The target is a DUF1876 domain-containing protein from Coralloluteibacterium: MTERFTRHETYEDYAITIRAHRAEADAAWELRVDIANPEGVRCMPAQRIANVEGASREDVAEVGLEQARILVYEFQKYGLEHQSRPPAED
The starting binder, an 87-residue minibinder: MSDEQWKEFVEYIAFIAPIMKHSSKSKKDKKILEELIKEAAKAKDLKDKKDKVEFLEKSKKLLESLKDKSPLQKMLLSSIDDMLAEQ

The predicted pose of the binder on its target:
Amino acid sequence: MTERFTRHETYEDYAITIRAHRAEADAAWELRVDIANPEGVRCMPAQRIANVEGASREDVAEVGLEQARILVYEFQKYGLEHQSRPPAED
Amino acid sequence: MSDEQWKEFVEYIAFIAPIMKHSSKSKKDKKILEELIKEAAKAKDLKDKKDKVEFLEKSKKLLESLKDKSPLQKMLLSSIDDMLAEQ
């Protein structure tokens, strides 16, 4: 039986959502990491993390959350230095 | 793997590589990352398994050659290795 859970975190006003699943109780987890900006819009492509192990659902989700926080930090830094650029279409 | 899943994967690389290039203080690393950006732009619509593997292996070599061993580099390499295993 496939096992699933979801975790949410707000980091620097970005909404991080971790969706995890595994095929059975002793399988490794696969995570999908979705990041939305403070306006609720997805601001980067979803990240997939395979073969995640953890003693608890909290430990498993933290793998994805740690990576998402790094992405948000680097994305904000990059965006601040490019604020004078013309707006992207779409 | 669907065409959409492949495109999303390549878009992830194309999203991260410019951030890495901007943050880098190494002129050599910036040039390597420029090459990765160009390769990702060409790869988005690849259909053939052989072409996908060639892109993945080239991207891995480019990332492994970076002087600066960053968390973003590790994240991209891990994603590439997972994708190679699925081909």
């Amino acid at each position: 039986m496939t096992e699933r859970f979801t975790r949410h975190e707000t980091y620097e006003d970005y909404a991080i959502t971790i969706r995890a699943h595994r095929a059975e109780a002793d399988a490794a987890w696969e995570l999908r990491v979705d990041i939305a900006n403070p306006e609720g819009v997805r601001c980067m492509p979803a990240q997939r993390i395979a073969n995640v192990e953890g003693a608890s659902r909290e430990d498993v989700a933290e793998v994805g959350l740690e990576q998402a926080r790094i992405l948000v930090y680097e994305f904000q830094k990059y965006g601040l230095e490019h604020q004078s650029r013309p707006p992207a279409e779409d | 793997m669907s065409d959409e899943q492949w495109k999303e994967f390549v878009e992830y690389i194309a999203f991260i590589a410019p951030i890495m290039k901007h943050s880098s203080k190494s002129k050599k690393d910036k040039k390597i990352l420029e090459e990765l950006i160009k390769e990702a732009a060409k790869a988005k619509d690849l259909k053939d398994k052989k072409d996908k593997v060639e892109f993945l292996e080239k991207s891995k070599k480019l990332l492994e050659s970076l002087k600066d061993k960053s968390p973003l580099q590790k994240m991209l390499l891990s994603s590439i290795d997972d994708m190679l295993a699925e081909q």

The binder sits where a target helix (Gln67 to Tyr78) meets neighboring strands and the loop from Arg42 to Ala46. The surface is mixed. Ile70, Leu71, Phe75, Tyr78, Met44 and Pro45 offer greasy contact, Arg32, Arg42 and Arg48 carry positive charge, and Glu74 and Glu81 carry negative charge.

The starting binder meets it with two helices. On the first, Glu8 forms salt bridges with target Arg32 and Arg42, Phe15 packs against Met44, Pro45 and Phe75, and Ile19 and His22 reach toward Tyr78. On the last, Pro71, Leu72 and Met75 lie along the target helix, and Glu86 pairs with Arg48.

Structures and outcomes alike are computed, not measured: a variant counts as a better or worse binder according to how a structure prediction model rates its interface. Each step edits the current lead, which at first is the starting design.

## Step 1: positions 12 and 22

The edits are tyrosine 12 to phenylalanine and histidine 22 to lysine, both on the first helix. Tyr12 hydrogen-bonds to target Gln47 and packs on it. His22 packs on Tyr78, Glu81 and His82, with a hydrogen bond to Glu81.

For binding to the target, the pair is predicted to be beneficial, and it becomes the current lead. Phe12 gives up the hydrogen bond but now touches Leu71 as well as Gln47, while Lys22 keeps only Tyr78. A likely reason is that the less polar Phe12 suits the greasy Leu71, though the edits are not separated.

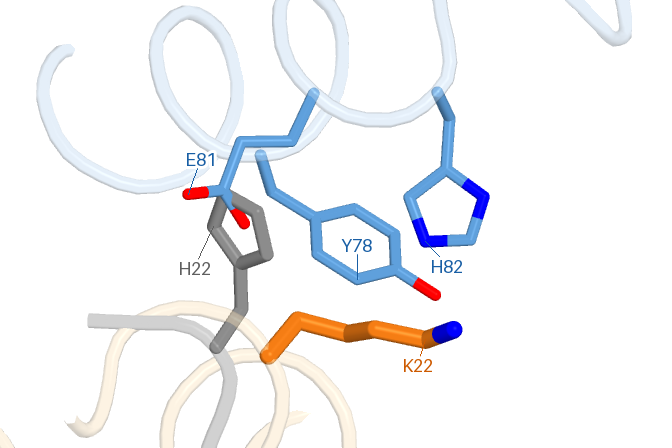
Close-up of histidine 22 to lysine, with the old side chain gray, the new one orange and target residues Tyr78, Glu81 and His82 blue. Throughout, dashed lines are the polar contacts of just the one model drawn; the discussion ignores those that don't recur across predictions.

## Step 2: positions 15 and 16

Here phenylalanine 15 becomes tyrosine and isoleucine 16 becomes valine. Phe15 packs on target Met44, Pro45 and Phe75; Ile16 only grazes Leu71.

Of the two, the current lead and the double variant, the better binder by prediction is the current lead, by a wide margin, so it stays. Tyr15 keeps Met44 and Pro45 but trades Phe75 for Gln83, and Val16 touches Leu71 as lightly as before. The added hydroxyl probably fits poorly in a greasy spot.

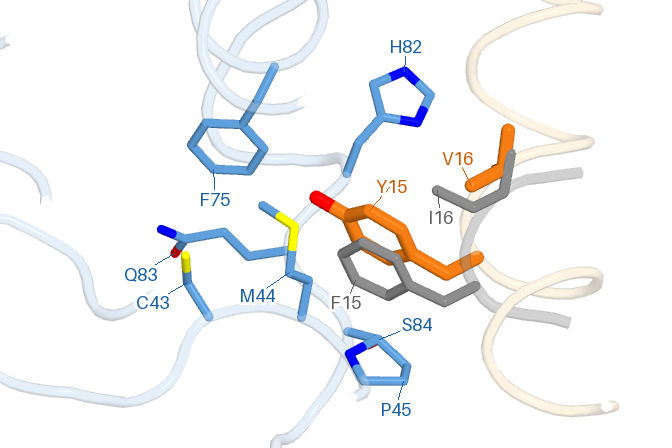
Close-up of phenylalanine 15 to tyrosine and isoleucine 16 to valine, with target residues including Met44, Pro45, Phe75 and Gln83.

## Step 3: positions 15 and 22

Phenylalanine 15 to leucine is paired with lysine 22 to histidine, which restores the starting residue at 22. Phe15 has the contacts just described, and Lys22 packs on target Tyr78.

The binder bearing these edits is predicted to stick to the target far worse than the current lead, which is kept. Leu15 holds on to Met44 alone, while His22 regains Glu81 and His82. The loss of the larger, aromatic side chain at 15 is a plausible cause, but the change at 22 may contribute.

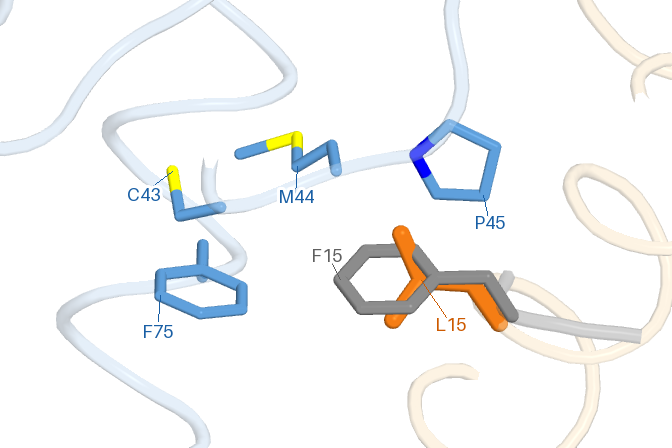
Close-up of phenylalanine 15 to leucine, with target residues Cys43, Met44, Pro45 and Phe75.

## Step 4: positions 12 and 82

The edits are phenylalanine 12 to serine and, on the last helix, aspartate 82 to valine. Phe12 packs on target Gln47 and Leu71; Asp82 packs on Ala50.

Owing to this pair, the complex is predicted to weaken greatly, and the lead does not change. Ser12 hydrogen-bonds to Gln47 but no longer reaches Leu71, and the binder's Met75 also loses its contacts with Ile70 and Leu71. Val82 still packs on Ala50. Serine is probably too small and polar to cover this greasy patch.

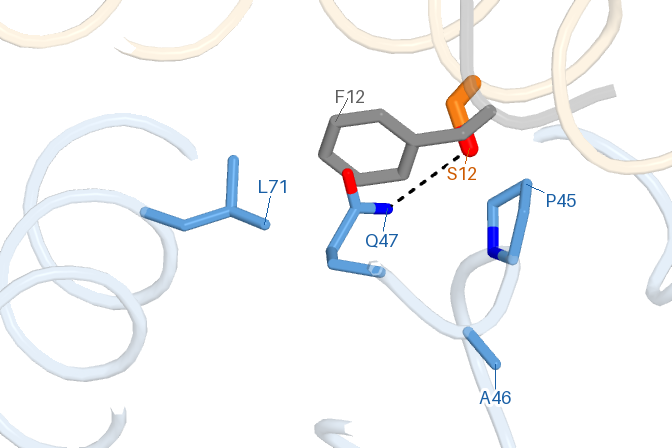
Close-up of phenylalanine 12 to serine, with target residues Pro45, Ala46, Gln47 and Leu71.

## Step 5: positions 8 and 18

Glutamate 8 to tryptophan comes with proline 18 to leucine. Glu8 makes the salt bridges to target Arg32 and Arg42; Pro18 lies at the edge of Tyr78 with little contact.

A note on this pair: it is predicted to weaken affinity for the target severely, and the lead holds. The binder settles in a different pose, with Trp8 against Arg42, Cys43, Met44 and Pro45, and Leu18 packed on Tyr78. Tryptophan has no negative charge to offer the two arginines, which may be why the original placement is lost.

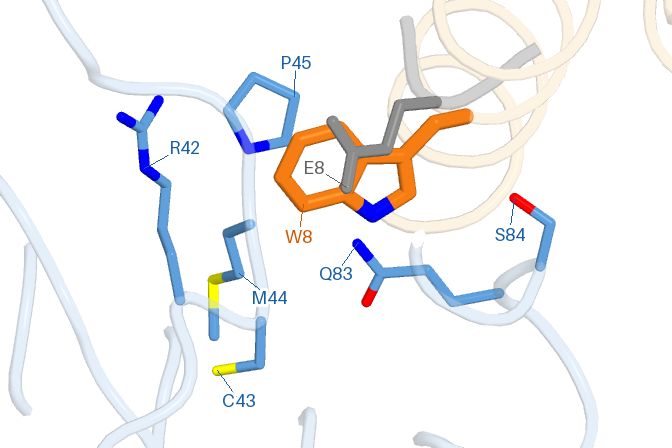
Close-up of glutamate 8 to tryptophan, the old binder laid onto the new pose, with target residues including Arg42, Met44 and Pro45.

## Step 6: positions 8 and 71

This time glutamate 8 becomes asparagine and proline 71, on the last helix, becomes leucine. Glu8 bridges target Arg32 and Arg42, and Pro71 packs on Ile70.

If the binder is given these edits, it will likely bind the target much worse, so the lead is unchanged. The model does not settle on a trustworthy arrangement, which leaves no new contacts to read. Asparagine is close to glutamate in polarity but uncharged, so a missing charge is a reasonable suspicion; the change at 71 could also matter.

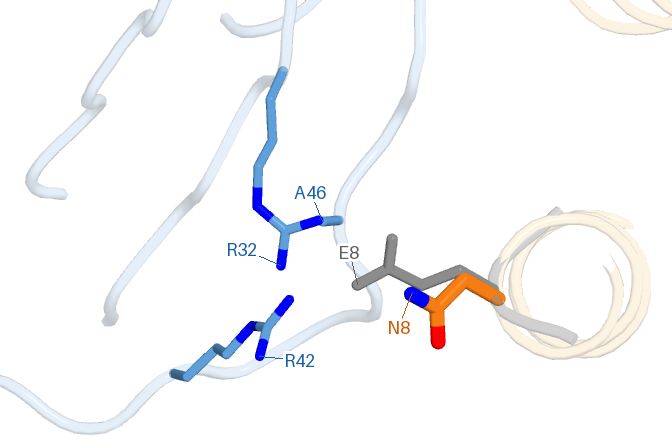
Close-up of glutamate 8 to asparagine, the variant laid onto the earlier design's pose, with target residues Arg32, Arg42 and Ala46.

## Step 7: positions 16 and 72

The edits are isoleucine 16 to leucine and leucine 72 to phenylalanine. Ile16 brushes target Leu71, and Leu72 packs on Glu74 from the last helix.

For binding to the target, this combination is predicted to be strongly detrimental, and the lead carries on. Yet both new side chains touch more: Leu16 now packs on Leu71, and Phe72 reaches Leu71 as well as Glu74. The contacts do not explain the result.

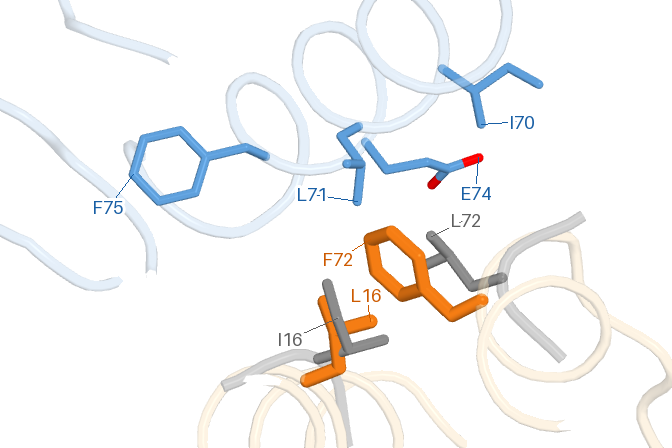
Close-up of leucine 72 to phenylalanine and isoleucine 16 to leucine, with target residues Ile70, Leu71, Glu74 and Phe75.

## Step 8: positions 12 and 22

Phenylalanine 12 to threonine is joined by lysine 22 to histidine. Phe12 packs on target Gln47 and Leu71, and Lys22 on Tyr78.

Of the two, the current lead and this variant, the better predicted binder is the current lead, which remains in place. Thr12 makes only slight contact with Pro45, Ala46 and Gln47, while His22 recovers Glu81, with a hydrogen bond, and His82. Threonine's smaller, more polar side chain probably covers the site less well than phenylalanine.

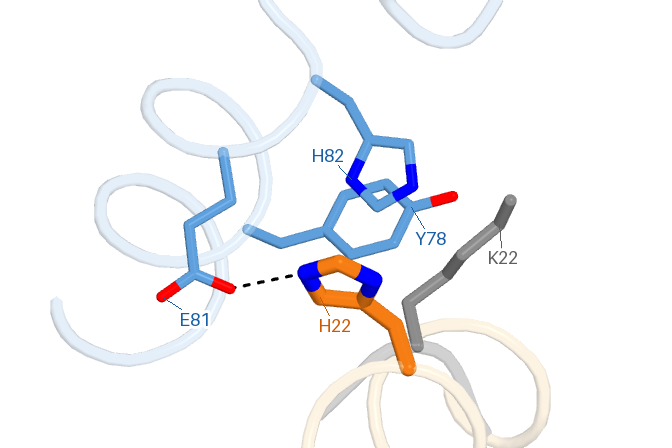
Close-up of lysine 22 to histidine, with target residues Tyr78, Glu81 and His82.

## Step 9: positions 8 and 11

Glutamate 8 to aspartate is tried with glutamate 11 to phenylalanine. Glu8 holds target Arg32 and Arg42, and Glu11 packs on Pro45.

The binder bearing both edits is predicted to stick to the target far worse than the current lead, so nothing is carried forward. No dependable pose emerges. Aspartate keeps the charge but is shorter, which may compromise its reach to the arginines; phenylalanine 11 is an equally open suspect.

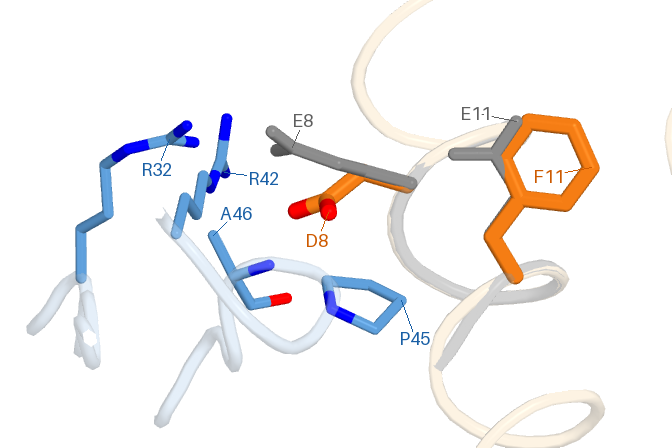
Close-up of glutamate 8 to aspartate and glutamate 11 to phenylalanine, the variant laid onto the earlier design's pose, with target residues Arg32, Arg42, Pro45 and Ala46.

## Step 10: positions 15 and 22

Phenylalanine 15 to tyrosine returns, now with lysine 22 to arginine. Phe15 packs on target Met44, Pro45 and Phe75; Lys22 packs on Tyr78.

Owing to these edits, the complex is predicted to weaken sharply, and the lead stands. The predicted placement is too uncertain to interpret. Tyrosine's extra polarity in a greasy spot is again a possible cause, and arginine at 22 cannot be judged separately.

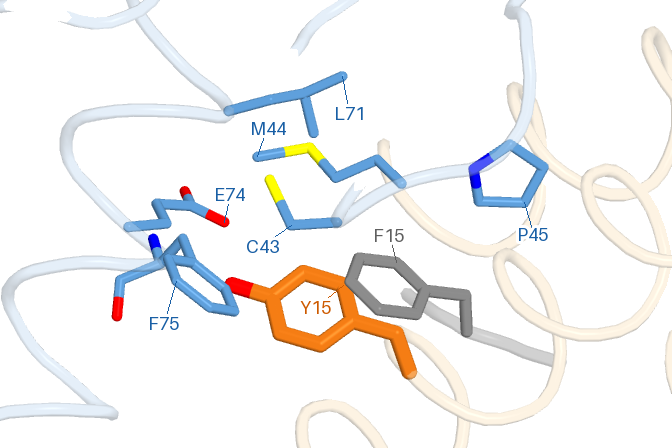
Close-up of phenylalanine 15 to tyrosine, with target residues including Met44, Pro45, Leu71 and Phe75.

## Step 11: positions 8 and 11

Glutamate 8 becomes glycine and glutamate 11 becomes arginine. The first forms salt bridges with target Arg32 and Arg42; the second packs on Pro45.

A note on this pair: it is predicted to cost much of the affinity for the target, and the lead is retained. Again the model offers no reliable pose. Glycine has no side chain to pair with the arginines, and arginine 11 adds positive charge near a positively charged part of the target, so either could hurt.

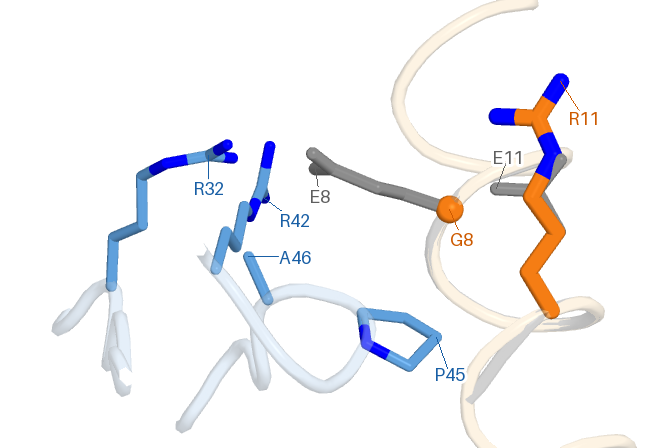
Close-up of glutamate 8 to glycine and glutamate 11 to arginine, the variant laid onto the earlier design's pose, with target residues Arg32, Arg42, Pro45 and Ala46.

## Step 12: positions 22 and 71

The edits are lysine 22 to leucine and proline 71 to leucine. Lys22 packs on target Tyr78, and Pro71 on Ile70.

If the binder is given this pair, it will likely bind the target much worse; the lead persists. Leu22 touches His82 in addition to Tyr78, and Leu71 still packs on the target's Ile70. With contacts kept or even gained, they give no clear reason for the drop.

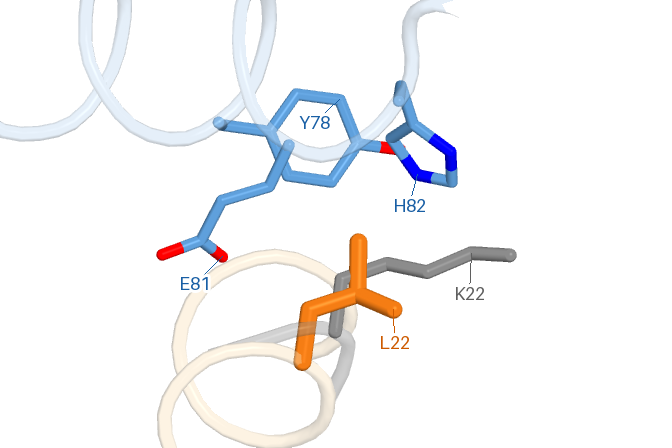
Close-up of lysine 22 to leucine, with target residues Tyr78, Glu81 and His82.

## Step 13: positions 15 and 18

Phenylalanine 15 to leucine appears again, with proline 18 to arginine. Phe15 packs on target Met44, Pro45 and Phe75, while Pro18 has only marginal contact with Tyr78.

For binding to the target, the two edits together are predicted to be highly detrimental, and the lead is not replaced. The pose cannot be trusted in detail. Losing the aromatic ring at 15 may be part of the cause, with arginine 18 a second candidate.

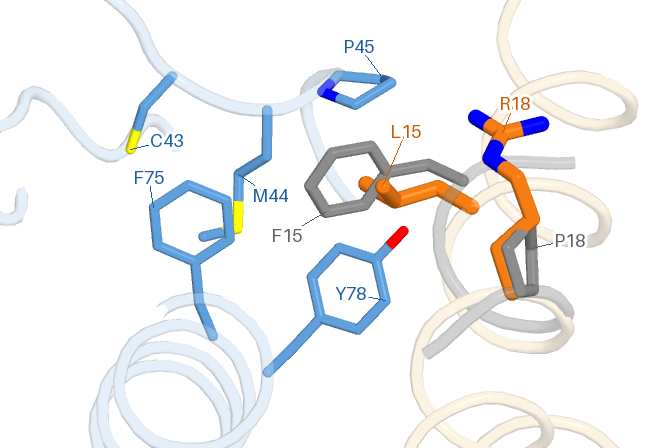
Close-up of phenylalanine 15 to leucine and proline 18 to arginine, the variant laid onto the earlier design's pose, with target residues including Met44, Pro45, Phe75 and Tyr78.

## Step 14: positions 19 and 79

Isoleucine 19 to leucine goes with serine 79 to asparagine, on the last helix. In the current lead, Ile19 packs on target Tyr78, and Ser79 sits at the fringe of Gln47 and Arg48.

Of the two, the current lead and the variant, the better predicted binder is the variant, which takes over as lead. The listed contacts stay the same at both positions, so they do not show where the gain comes from.

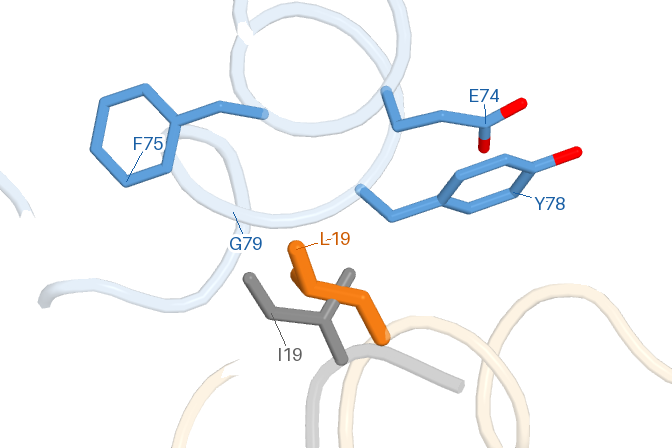
Close-up of isoleucine 19 to leucine, with target residues Glu74, Phe75, Tyr78 and Gly79.

## Step 15: positions 11 and 23

Glutamate 11 to alanine is combined with serine 23 to arginine, both on the first helix. Glu11 packs on target Pro45, and Ser23 on Tyr78.

The binder bearing these edits is predicted to stick to the target better than the current lead, and so becomes the new one. Ala11 still packs on Pro45. Arg23 keeps Tyr78 and adds a salt bridge with Glu74, an attraction of opposite charges that probably helps, although the share due to alanine is unknown.

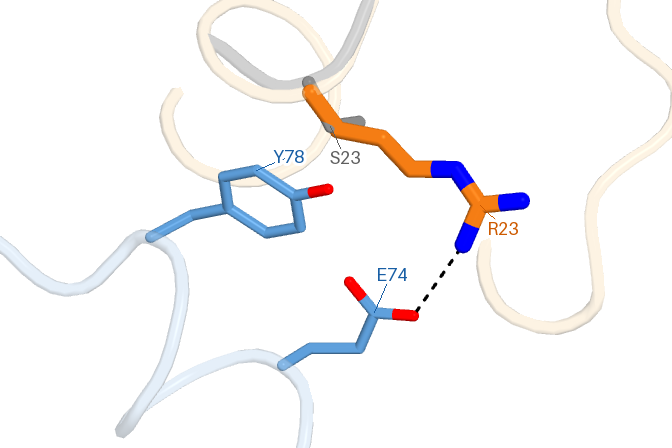
Close-up of serine 23 to arginine, with target residues Glu74 and Tyr78.

## Step 16: positions 11 and 83

Alanine 11 to methionine is paired with methionine 83 to tryptophan, on the last helix. Ala11 packs on target Pro45; Met83 has slight contact with Arg48.

Owing to this pair, the complex is predicted to weaken badly, and the lead from step 15 is kept. Met11 still packs on Pro45 and Trp83 still only skims Arg48. Both new side chains are bulkier, so crowding is possible, but the contacts do not show it.

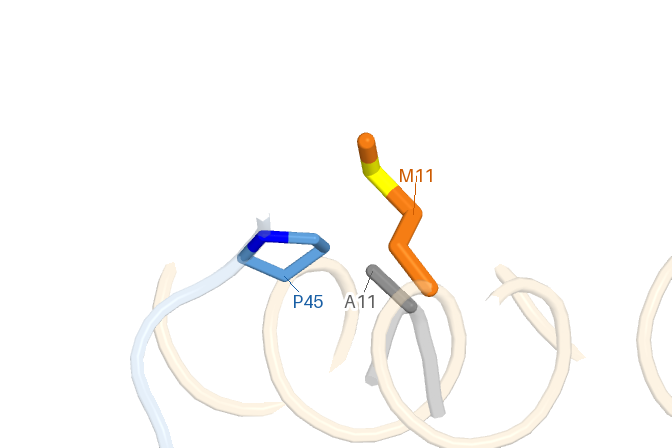
Close-up of alanine 11 to methionine, with target residue Pro45.

## The final design

The overall best is the step 15 variant, predicted to bind far better than the starting design: MSDEQWKEFVAFIAFIAPLMKKRSKSKKDKKILEELIKEAAKAKDLKDKKDKVEFLEKSKKLLESLKDKSPLQKMLLSNIDDMLAEQ

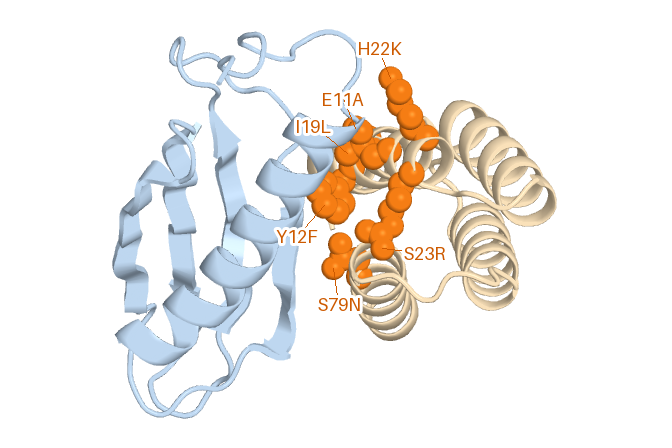
The whole final complex, with the target pale blue, the binder pale orange and the side chains that differ from the start shown as orange spheres.

## What this target wants from a binder

The predictions favor a first helix that matches charge at both ends of the site and stays greasy between them. At position 8, keep glutamate facing target Arg32 and Arg42: tryptophan, asparagine, aspartate and glycine all come with large predicted losses, though always alongside another edit. At 15, keep phenylalanine against Met44, Pro45 and Phe75, since both tyrosine and leucine fare far worse in each pairing tried. At 12, phenylalanine is favored over serine and threonine, which cover Leu71 poorly.

Near Tyr78, leucine 19 and lysine 22 belong to the best design, but neither is tested alone. Arginine 23 is attractive because it can pair with Glu74. Position 11, beside Pro45, accepts alanine; phenylalanine, arginine and methionine there all accompany large losses, so a small side chain looks the safer choice.

On the last helix, the best design keeps Pro71, Leu72, Met75, Asp82 and Glu86, the last bridging Arg48. Replacing proline 71 with leucine accompanies a large loss both times, though never in isolation. Avoid polar replacements in the greasy center, and avoid giving up the negative charge that faces the arginines. Extra contact alone is a poor guide, as step 7 shows.